The target is the single-stranded DNA-binding protein from Tremblaya princeps, and the binder is a 63-residue miniprotein.

Target sequence: MSSSINKATIIGNLGIDPMHGTLDNGTAVANIRVATTERYRDRSTGELKEATEWHNVVLFGRLAEACRRMLRRGTCVYVEGRIRTRRWRGRDGAERYTTEIVGSVLRVLCGGRDRLGASEPHALAWVAEHGK

Starting binder: EYRVEFNEPFPFVHGYDYVVDAWFKREGDREILVVRLKNADGNSITLYIPAEWMEFVTIIEEE

In silico complex, binder last:
Amino acid sequence: MSSSINKATIIGNLGIDPMHGTLDNGTAVANIRVATTERYRDRSTGELKEATEWHNVVLFGRLAEACRRMLRRGTCVYVEGRIRTRRWRGRDGAERYTTEIVGSVLRVLCGGRDRLGASEPHALAWVAEHGK
Amino acid sequence: EYRVEFNEPFPFVHGYDYVVDAWFKREGDREILVVRLKNADGNSITLYIPAEWMEFVTIIEEE
Repeated sequence: MSSSINKATIIGNLGIDPMHGTLDNGTAVANIRVATTERYRDRSTGELKEATEWHNVVLFGRLAEACRRMLRRGTCVYVEGRIRTRRWRGRDGAERYTTEIVGSVLRVLCGGRDRLGASEPHALAWVAEHGK
Repeated sequence: EYRVEFNEPFPFVHGYDYVVDAWFKREGDREILVVRLKNADGNSITLYIPAEWMEFVTIIEEE
């Protein structure tokens, strides 16, 4: 039996249009940047503040195809997946690390492709995930 | 011809280090950078990079 769990769940908005790709074998890939915003009170001033965290989400196959059809800057999404940190080397020789969510569930909550600038009306859009 | 370098961090498929081809394509009212990359095993990926991702990309024109 596995002794660990690796799962991330977020709801947030795309900050930029998705990037798409296609592998040699025809498999679609997509990368999206999802913003989540936390509101809190600043202890030093008493004012309400916001903190935004940016998440890199990688999608493959049918999820990437759904992303291409349905997602744009501003789209609100629900994402489940696993956290993955990959190492790569820049041209300057420095090692760099990128942390991403490898998506397994993607749902459009509002502001999909067929609505310009809209985060409303709130609509649940279902993108079925299958194991293949 | 173009050489494309990805600024840290560019979230895409690991290990594709060789630019095979790069060109611009118009999609609607937006210009898209299309890049074909190859890994050490000879497998390739084609990326469609919209304008808002360009802050993560450096484009160098070469002879």

Every structure and every effect on binding described here comes from computer prediction; nothing has been measured in the laboratory.

## Design 1: Tyr16Asn

The first mutation sits in a binder loop. Tyr16 makes only a glancing contact with the target's Leu23. With asparagine there, predicted affinity rises, and this design becomes the current lead. Asn16 itself has no lasting contact with the target. The gains are nearby: the binder's Pro9 now rests on the target's Arg96, while Pro11 and Phe12 reach Met19. Perhaps the smaller side chain lets this loop settle better.

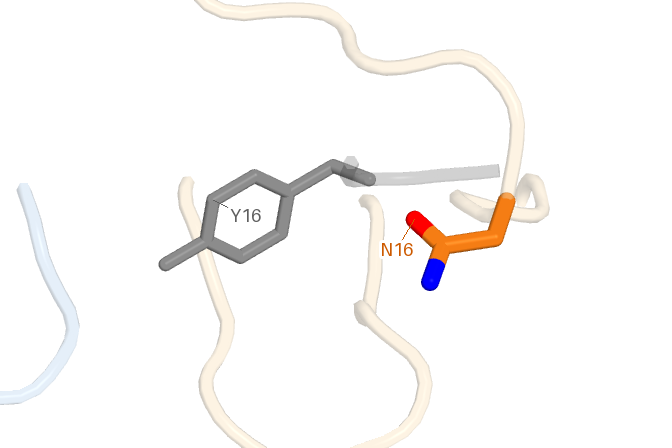
Tyr16Asn, with the old side chain gray and the new one orange, and the old binder laid onto the new pose; no target residue (blue) is close enough to be drawn. Dashes in these pictures mark polar contacts in a single prediction; some don't hold up in repeat predictions, and the text doesn't count them.

## Design 2: Arg3Met + Phe12Met

Arg3, on the first strand, has no lasting target contact. Phe12, in the loop, fills a greasy patch made by the target's Met19, Val29, Ala30, Val58 and Phe60. The pair of mutations is expected to reduce affinity greatly, so the current lead stays. Met12 keeps only Val29, and the binder's Leu47 loses Met19. A likely reason is that methionine lacks the broad aromatic ring that covers this patch, although Arg3Met was not tested separately.

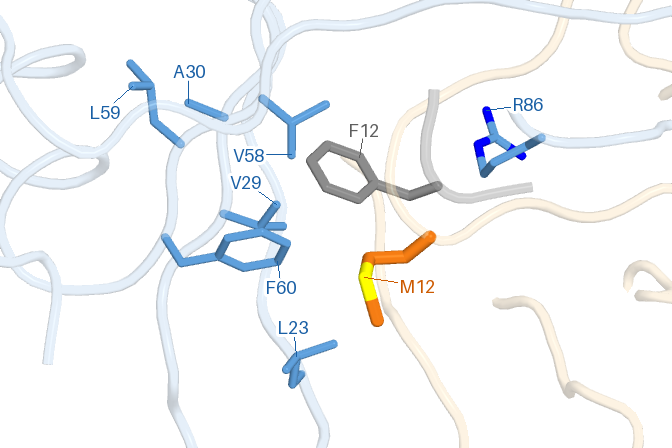
Phe12Met, near the target's Val29, Ala30, Val58 and Phe60.

## Design 3: Glu8Ser + Phe10Lys + Leu47Tyr + Tyr48His

In the current lead, Glu8 grazes the target's Trp88. Phe10 packs against Met19, and its backbone hydrogen-bonds to Arg86. On the fourth strand, Leu47 also covers Met19, while Tyr48 lies over His20 and Gly21 and pairs with His20 backbone to backbone. With all four mutations, the design is much less likely to bind, by the model, and it is dropped. The prediction gives no trustworthy placement for the new side chains. Putting a charged lysine where Phe10 met a greasy methionine may contribute, but the four effects cannot be separated.

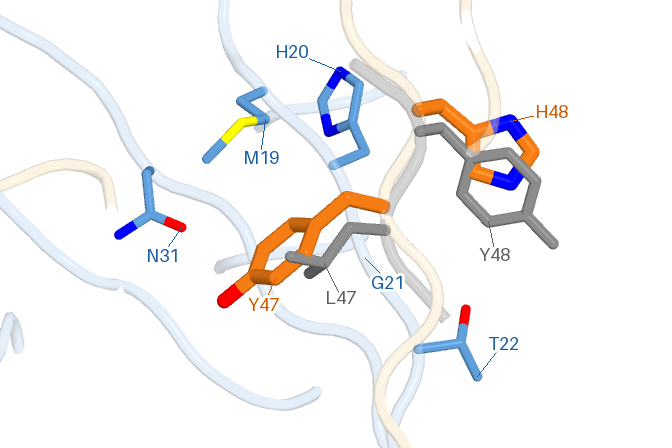
Tyr48His and Leu47Tyr, beside the target's Met19, His20 and Gly21.

## Design 4: Arg30Lys

Arg30, on the third strand, forms a salt bridge with the target's Asp17. Lysine in its place leaves predicted affinity about the same, and the current lead is kept. Lys30 makes the same salt bridge, which suggests that positive charge matters more here than the exact shape of the side chain.

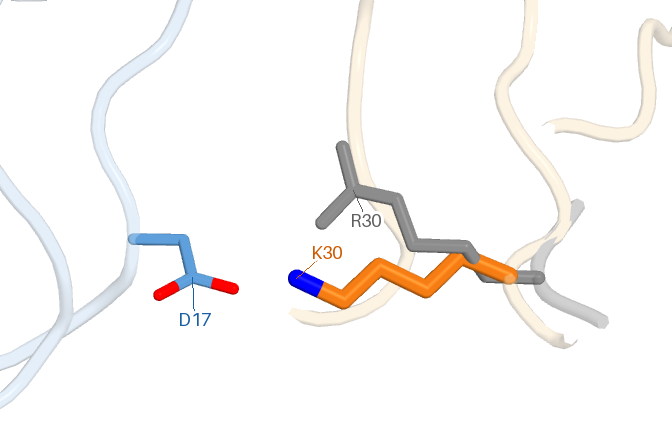
Arg30Lys, facing the target's Asp17.

## Design 5: Gly15Asn + Leu47Tyr

Gly15, in the loop, brushes the target's Trp88 and Arg89; Leu47 packs on Met19. Predicted affinity decreases sharply with both changed, and the current lead stands. Neither new residue has a dependable modelled position. Tyrosine is bulkier than leucine and may fit poorly beside Met19, but Gly15Asn could equally be responsible.

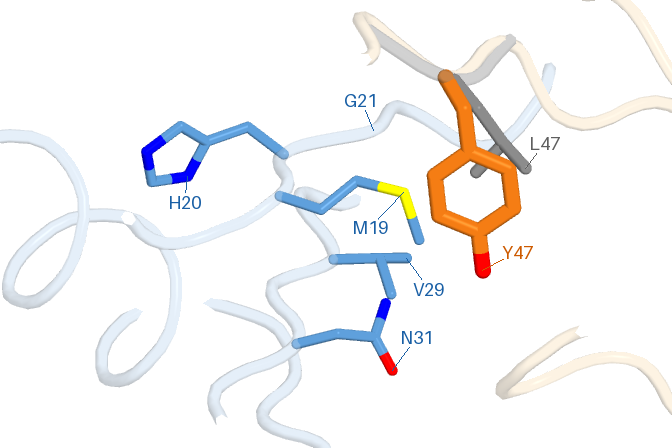
Leu47Tyr, around the target's Met19, His20 and Gly21.

## Design 6: Phe10Met

This single mutation tests Phe10, which touches the target's Met19 and whose backbone hydrogen-bonds to Arg86. Predicted affinity is far lower with methionine, so the design is not carried forward. Met10 retains both contacts, yet the neighboring Phe12 lets go of Met19. Losing the aromatic ring may disturb the packing around it, though the listed contacts don't fully account for so large a drop.

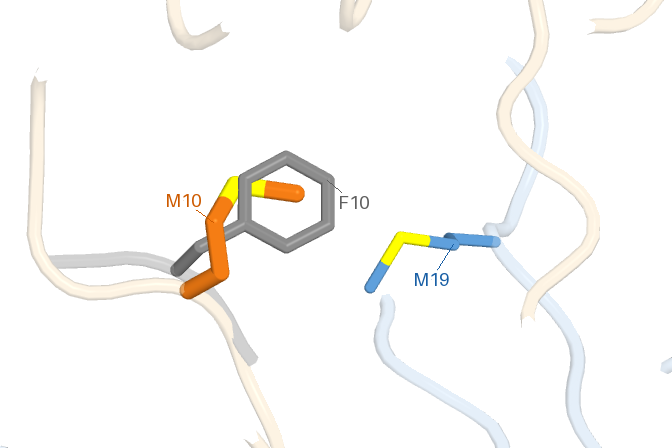
Phe10Met, next to the target's Met19.

## Design 7: Ser44Lys + Thr46Ser + Pro50Arg + Trp53Lys

Ser44 and Thr46 hold the fourth strand to the target through backbone hydrogen bonds, to Asp24 and Thr22 respectively. Pro50 packs on Met19. Trp53, on the helix, covers Ile16, Met19, Asn31 and Arg33, and its side chain hydrogen-bonds to the backbone of Asp17. The four changes together are expected to reduce affinity by a wide margin, and the current lead remains. No new side chain can be placed with confidence. Replacing a large aromatic residue with lysine probably costs packing, and it also puts positive charge near the target's Arg33, but the blame cannot be divided.

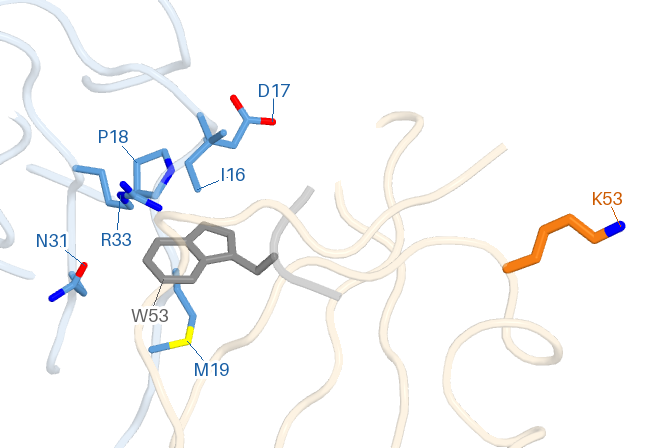
Trp53Lys, with the variant laid onto the earlier design's pose, near the target's Ile16, Asp17, Met19, Asn31 and Arg33.

## Design 8: Ile49Thr

Ile49, on the fourth strand, packs against the target's Met19. Changed to threonine, the binder is much less likely to bind, by the model, and the current lead is unchanged. The pose of Thr49 is too uncertain to read contacts from. Threonine is more polar than isoleucine, so it is plausibly a weaker partner for Met19.

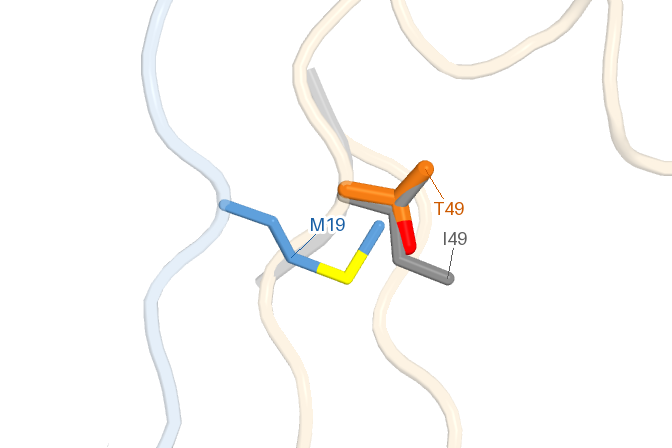
Ile49Thr, facing the target's Met19.

## Design 9: Met54Trp + Glu61Lys

Met54, on the helix, and Glu61, on the last strand, both lack lasting contact with the target. Predicted affinity increases with this pair, which becomes the current lead. Neither Trp54 nor Lys61 gains a steady contact in this model, so the contacts don't explain the improvement, nor do they show which mutation matters.

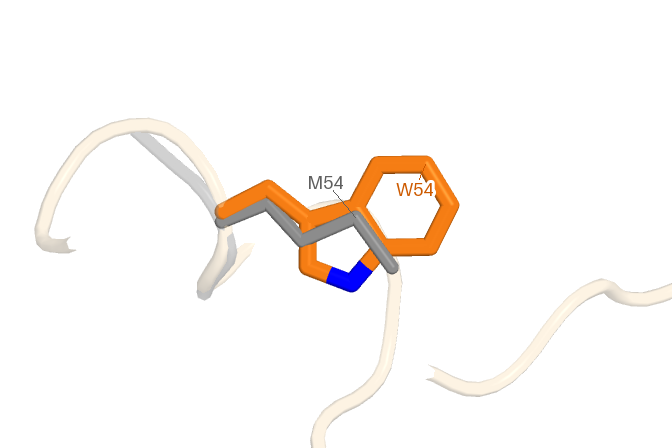
Met54Trp; no target residue is close enough to be drawn.

## Design 10: Glu1Gly + Asp21Glu + Ile49Leu + Glu52Ser

Glu1 and Asp21 have no steady target contact. Ile49 packs on Met19. Glu52, on the helix, touches Ile16, hydrogen-bonds to the backbone of Asp17 and forms a salt bridge with Arg73, but its negative charge also lies near that of Asp17. The combination is expected to enhance affinity, and it becomes the current lead. Leu49 still covers Met19, and Ser52 keeps Ile16 and the hydrogen bond to Asp17. Pro50 loses Met19. Removing the like charge beside Asp17 may help, even at the price of the salt bridge, but no single mutation can take the credit.

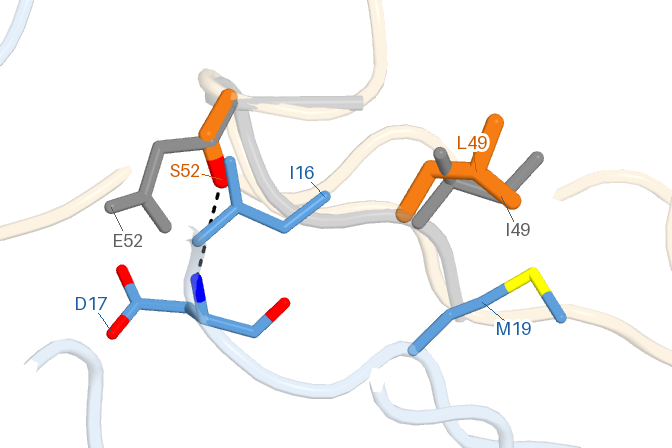
Glu52Ser and Ile49Leu, with the old binder laid onto the new pose, near the target's Ile16, Asp17 and Met19.

## Design 11: Pro11Glu + Val13Met

Pro11 rests on the target's Met19 and Asn31, while the backbone of Val13 hydrogen-bonds to Arg86. Predicted affinity falls steeply when both change, and the current lead holds. Glu11 merely grazes Arg86, and Met13 has no lasting contact. Pro9 loses Arg96, although Trp53 picks up Pro18. A charged side chain is probably a poor substitute for proline against Met19.

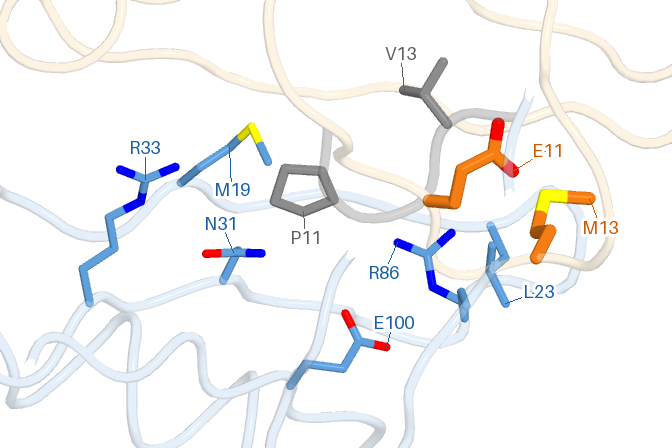
Pro11Glu and Val13Met, near the target's Met19, Asn31 and Arg86.

## Design 12: Phe12Glu + Ile59Val

Phe12 again covers Met19, Val29, Ala30, Val58 and Phe60; Ile59, on the last strand, packs on the target's Trp126. The double mutation gives much lower predicted affinity and is set aside. Glu12 forms a salt bridge with Arg84 but keeps only Phe60 from the old patch. Val59 still touches Trp126 and adds a backbone pairing with Lys132. The new charge contact probably doesn't repay the lost greasy packing.

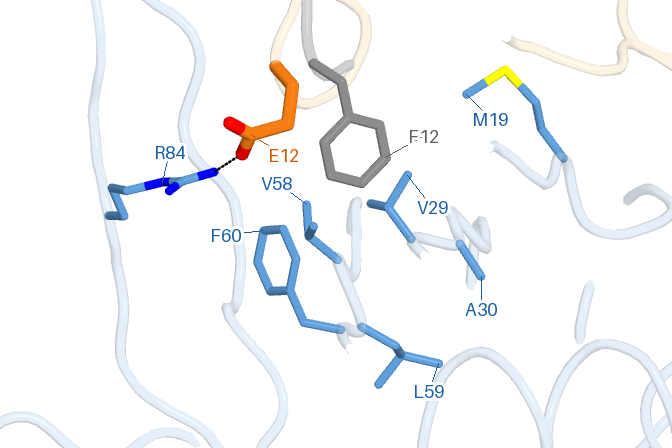
Phe12Glu, among the target's Met19, Val29, Ala30, Val58, Phe60 and Arg84.

## Design 13: Pro11Glu + Ile45Leu

Pro11 packs on Met19 and Asn31, and Ile45, on the fourth strand, packs on Leu23. By the model, this pair is far less likely to bind, and the current lead stays in place. Leu45 keeps its contact with Leu23. Glu11 turns to new partners, with salt bridges to Arg84 and Arg86, but it also comes near Glu100, whose like charge should repel it.

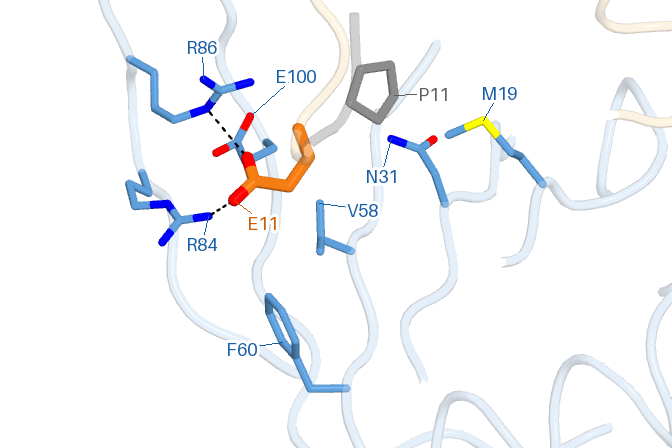
Pro11Glu, near the target's Met19, Asn31, Arg84, Arg86 and Glu100.

## Design 14: Phe12Glu + Val13Met + Asp41Glu + Ile60Glu

Besides Phe12 in its greasy patch and the Val13 backbone bond to Arg86, this set changes Asp41, which has no steady contact, and Ile60, which packs on the target's Lys132. A large loss of affinity is predicted, and the design is rejected. Met13 preserves its backbone bond, and Glu12 again finds Arg84, but Glu60 has no steady contact. Exchanging greasy side chains for charged ones is the likeliest problem, though the shares are unknown.

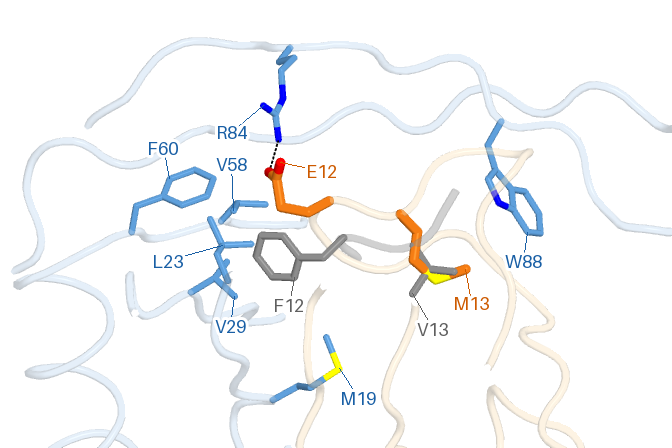
Phe12Glu and Val13Met, near the target's Met19, Val29, Val58, Phe60 and Arg84.

## Design 15: Pro11Glu

Here Pro11, with its contacts to Met19 and Asn31, is changed alone. Predicted affinity drops heavily even so, and the current lead survives. Glu11 touches Val58 and Phe60 and forms a salt bridge with Arg84, again with Glu100 close by. The lost proline packing and the nearby like charge may together outweigh the new attraction.

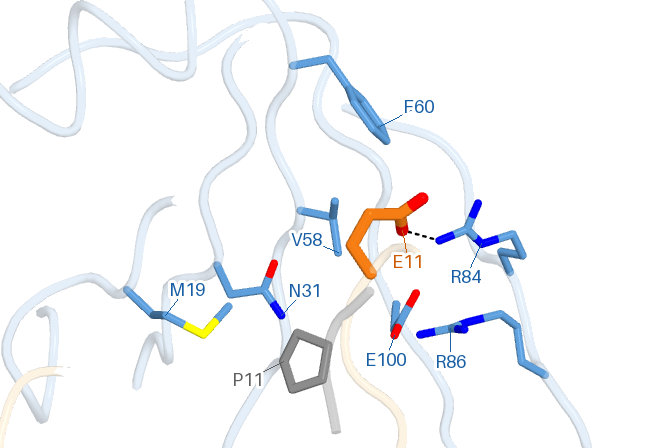
Pro11Glu as a single mutation, near the target's Met19, Asn31, Val58, Phe60, Arg84 and Glu100.

## Design 16: Phe12Glu

Phe12 also gets its own test, starting from the same greasy contacts. Predicted affinity is plainly lower, and the mutation is not kept. Glu12 touches Leu23 and Phe60 and forms the salt bridge with Arg84, but Met19, Val29, Ala30 and Val58 are given up. One salt bridge seems too little compensation for a buried aromatic ring.

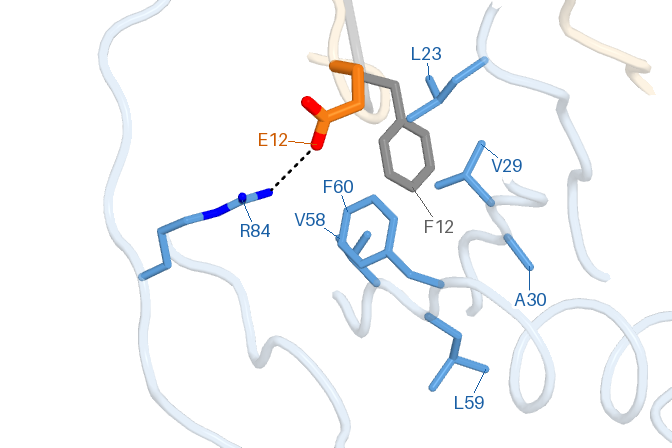
Phe12Glu as a single mutation, near the target's Leu23, Val29, Ala30, Val58, Phe60 and Arg84.

## Design 17: Pro11Glu + Glu55Lys

Pro11 sits on Met19 and Asn31 as before, and Glu55, on the helix, only grazes Trp126. The model expects a severe loss of affinity, so the current lead is retained. Lys55 has no steady contact. Glu11 packs on Val58 and its backbone bonds to Arg86, but it lies near Glu100 once more, so like-charge repulsion may contribute.

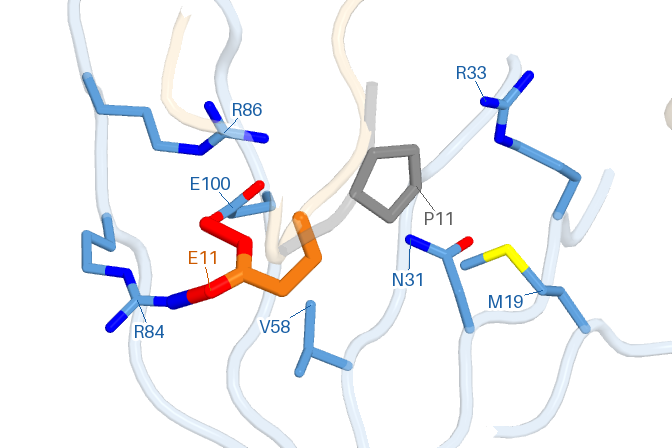
Pro11Glu, near the target's Met19, Asn31, Val58, Arg86 and Glu100.

## Design 18: Pro9Asn + Ser44His + Trp54Tyr + Glu55Ile

Pro9 packs on Trp88, Arg96 and Thr98. Ser44 bonds to Asp24 through both backbone and side chain. Trp54 now packs on Ala123 and Trp126, which Glu55 barely reaches. Changing all four greatly reduces predicted affinity, and the current lead stays. Asn9 only skims Arg33, and neither Tyr54 nor Ile55 has a lasting contact. His44 keeps its backbone bonds to Asp24. Lost packing at positions 9 and 54 is a reasonable suspect, but the mutations are not separated.

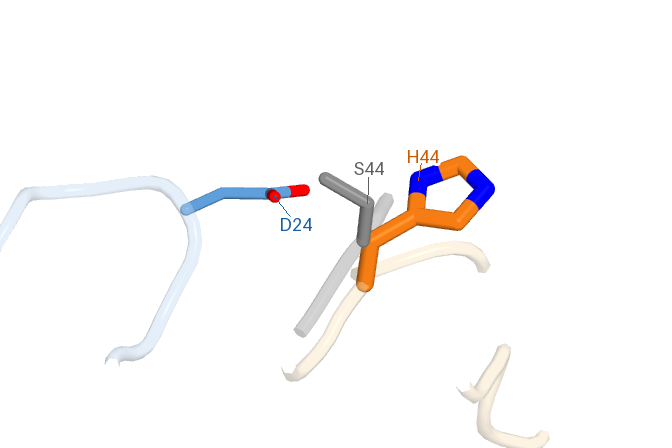
Ser44His, beside the target's Asp24.

## What this target wants from a binder

The best design overall is the lead set by design 10, predicted to bind far better than the starting binder.

Final binder: GYRVEFNEPFPFVHGNDYVVEAWFKREGDREILVVRLKNADGNSITLYLPASWWEFVTIIKEE

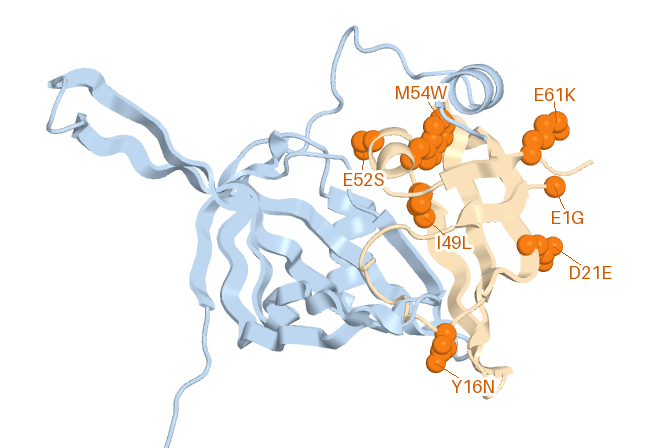
The whole final complex, with the target pale blue, the binder pale orange, and the side chains that differ from the start shown as orange spheres.

The predictions favor a greasy loop. Keep phenylalanine at 10 and 12: methionine at 10 and glutamate at 12 each lower predicted affinity on their own. Keep proline at 11, where glutamate alone is already very costly. The target's arginines make acidic residues tempting, but at 11 and 12 the salt bridges they form don't make up for the change.

On the fourth strand, position 49 needs a greasy side chain against Met19. Threonine fails there by itself, while leucine appears in an improved combination. Leucine at 47 also looks worth keeping, since both sets with tyrosine there do badly, though neither isolates it. The backbone bonds of residues 44, 46 and 48 tie this strand to the target.

At 30, either arginine or lysine can pair with Asp17. On the helix, tryptophan at 53 and 54 and serine at 52 belong to the best design, but their separate contributions remain untested. Asparagine at 16 is favored on its own, even without direct contact.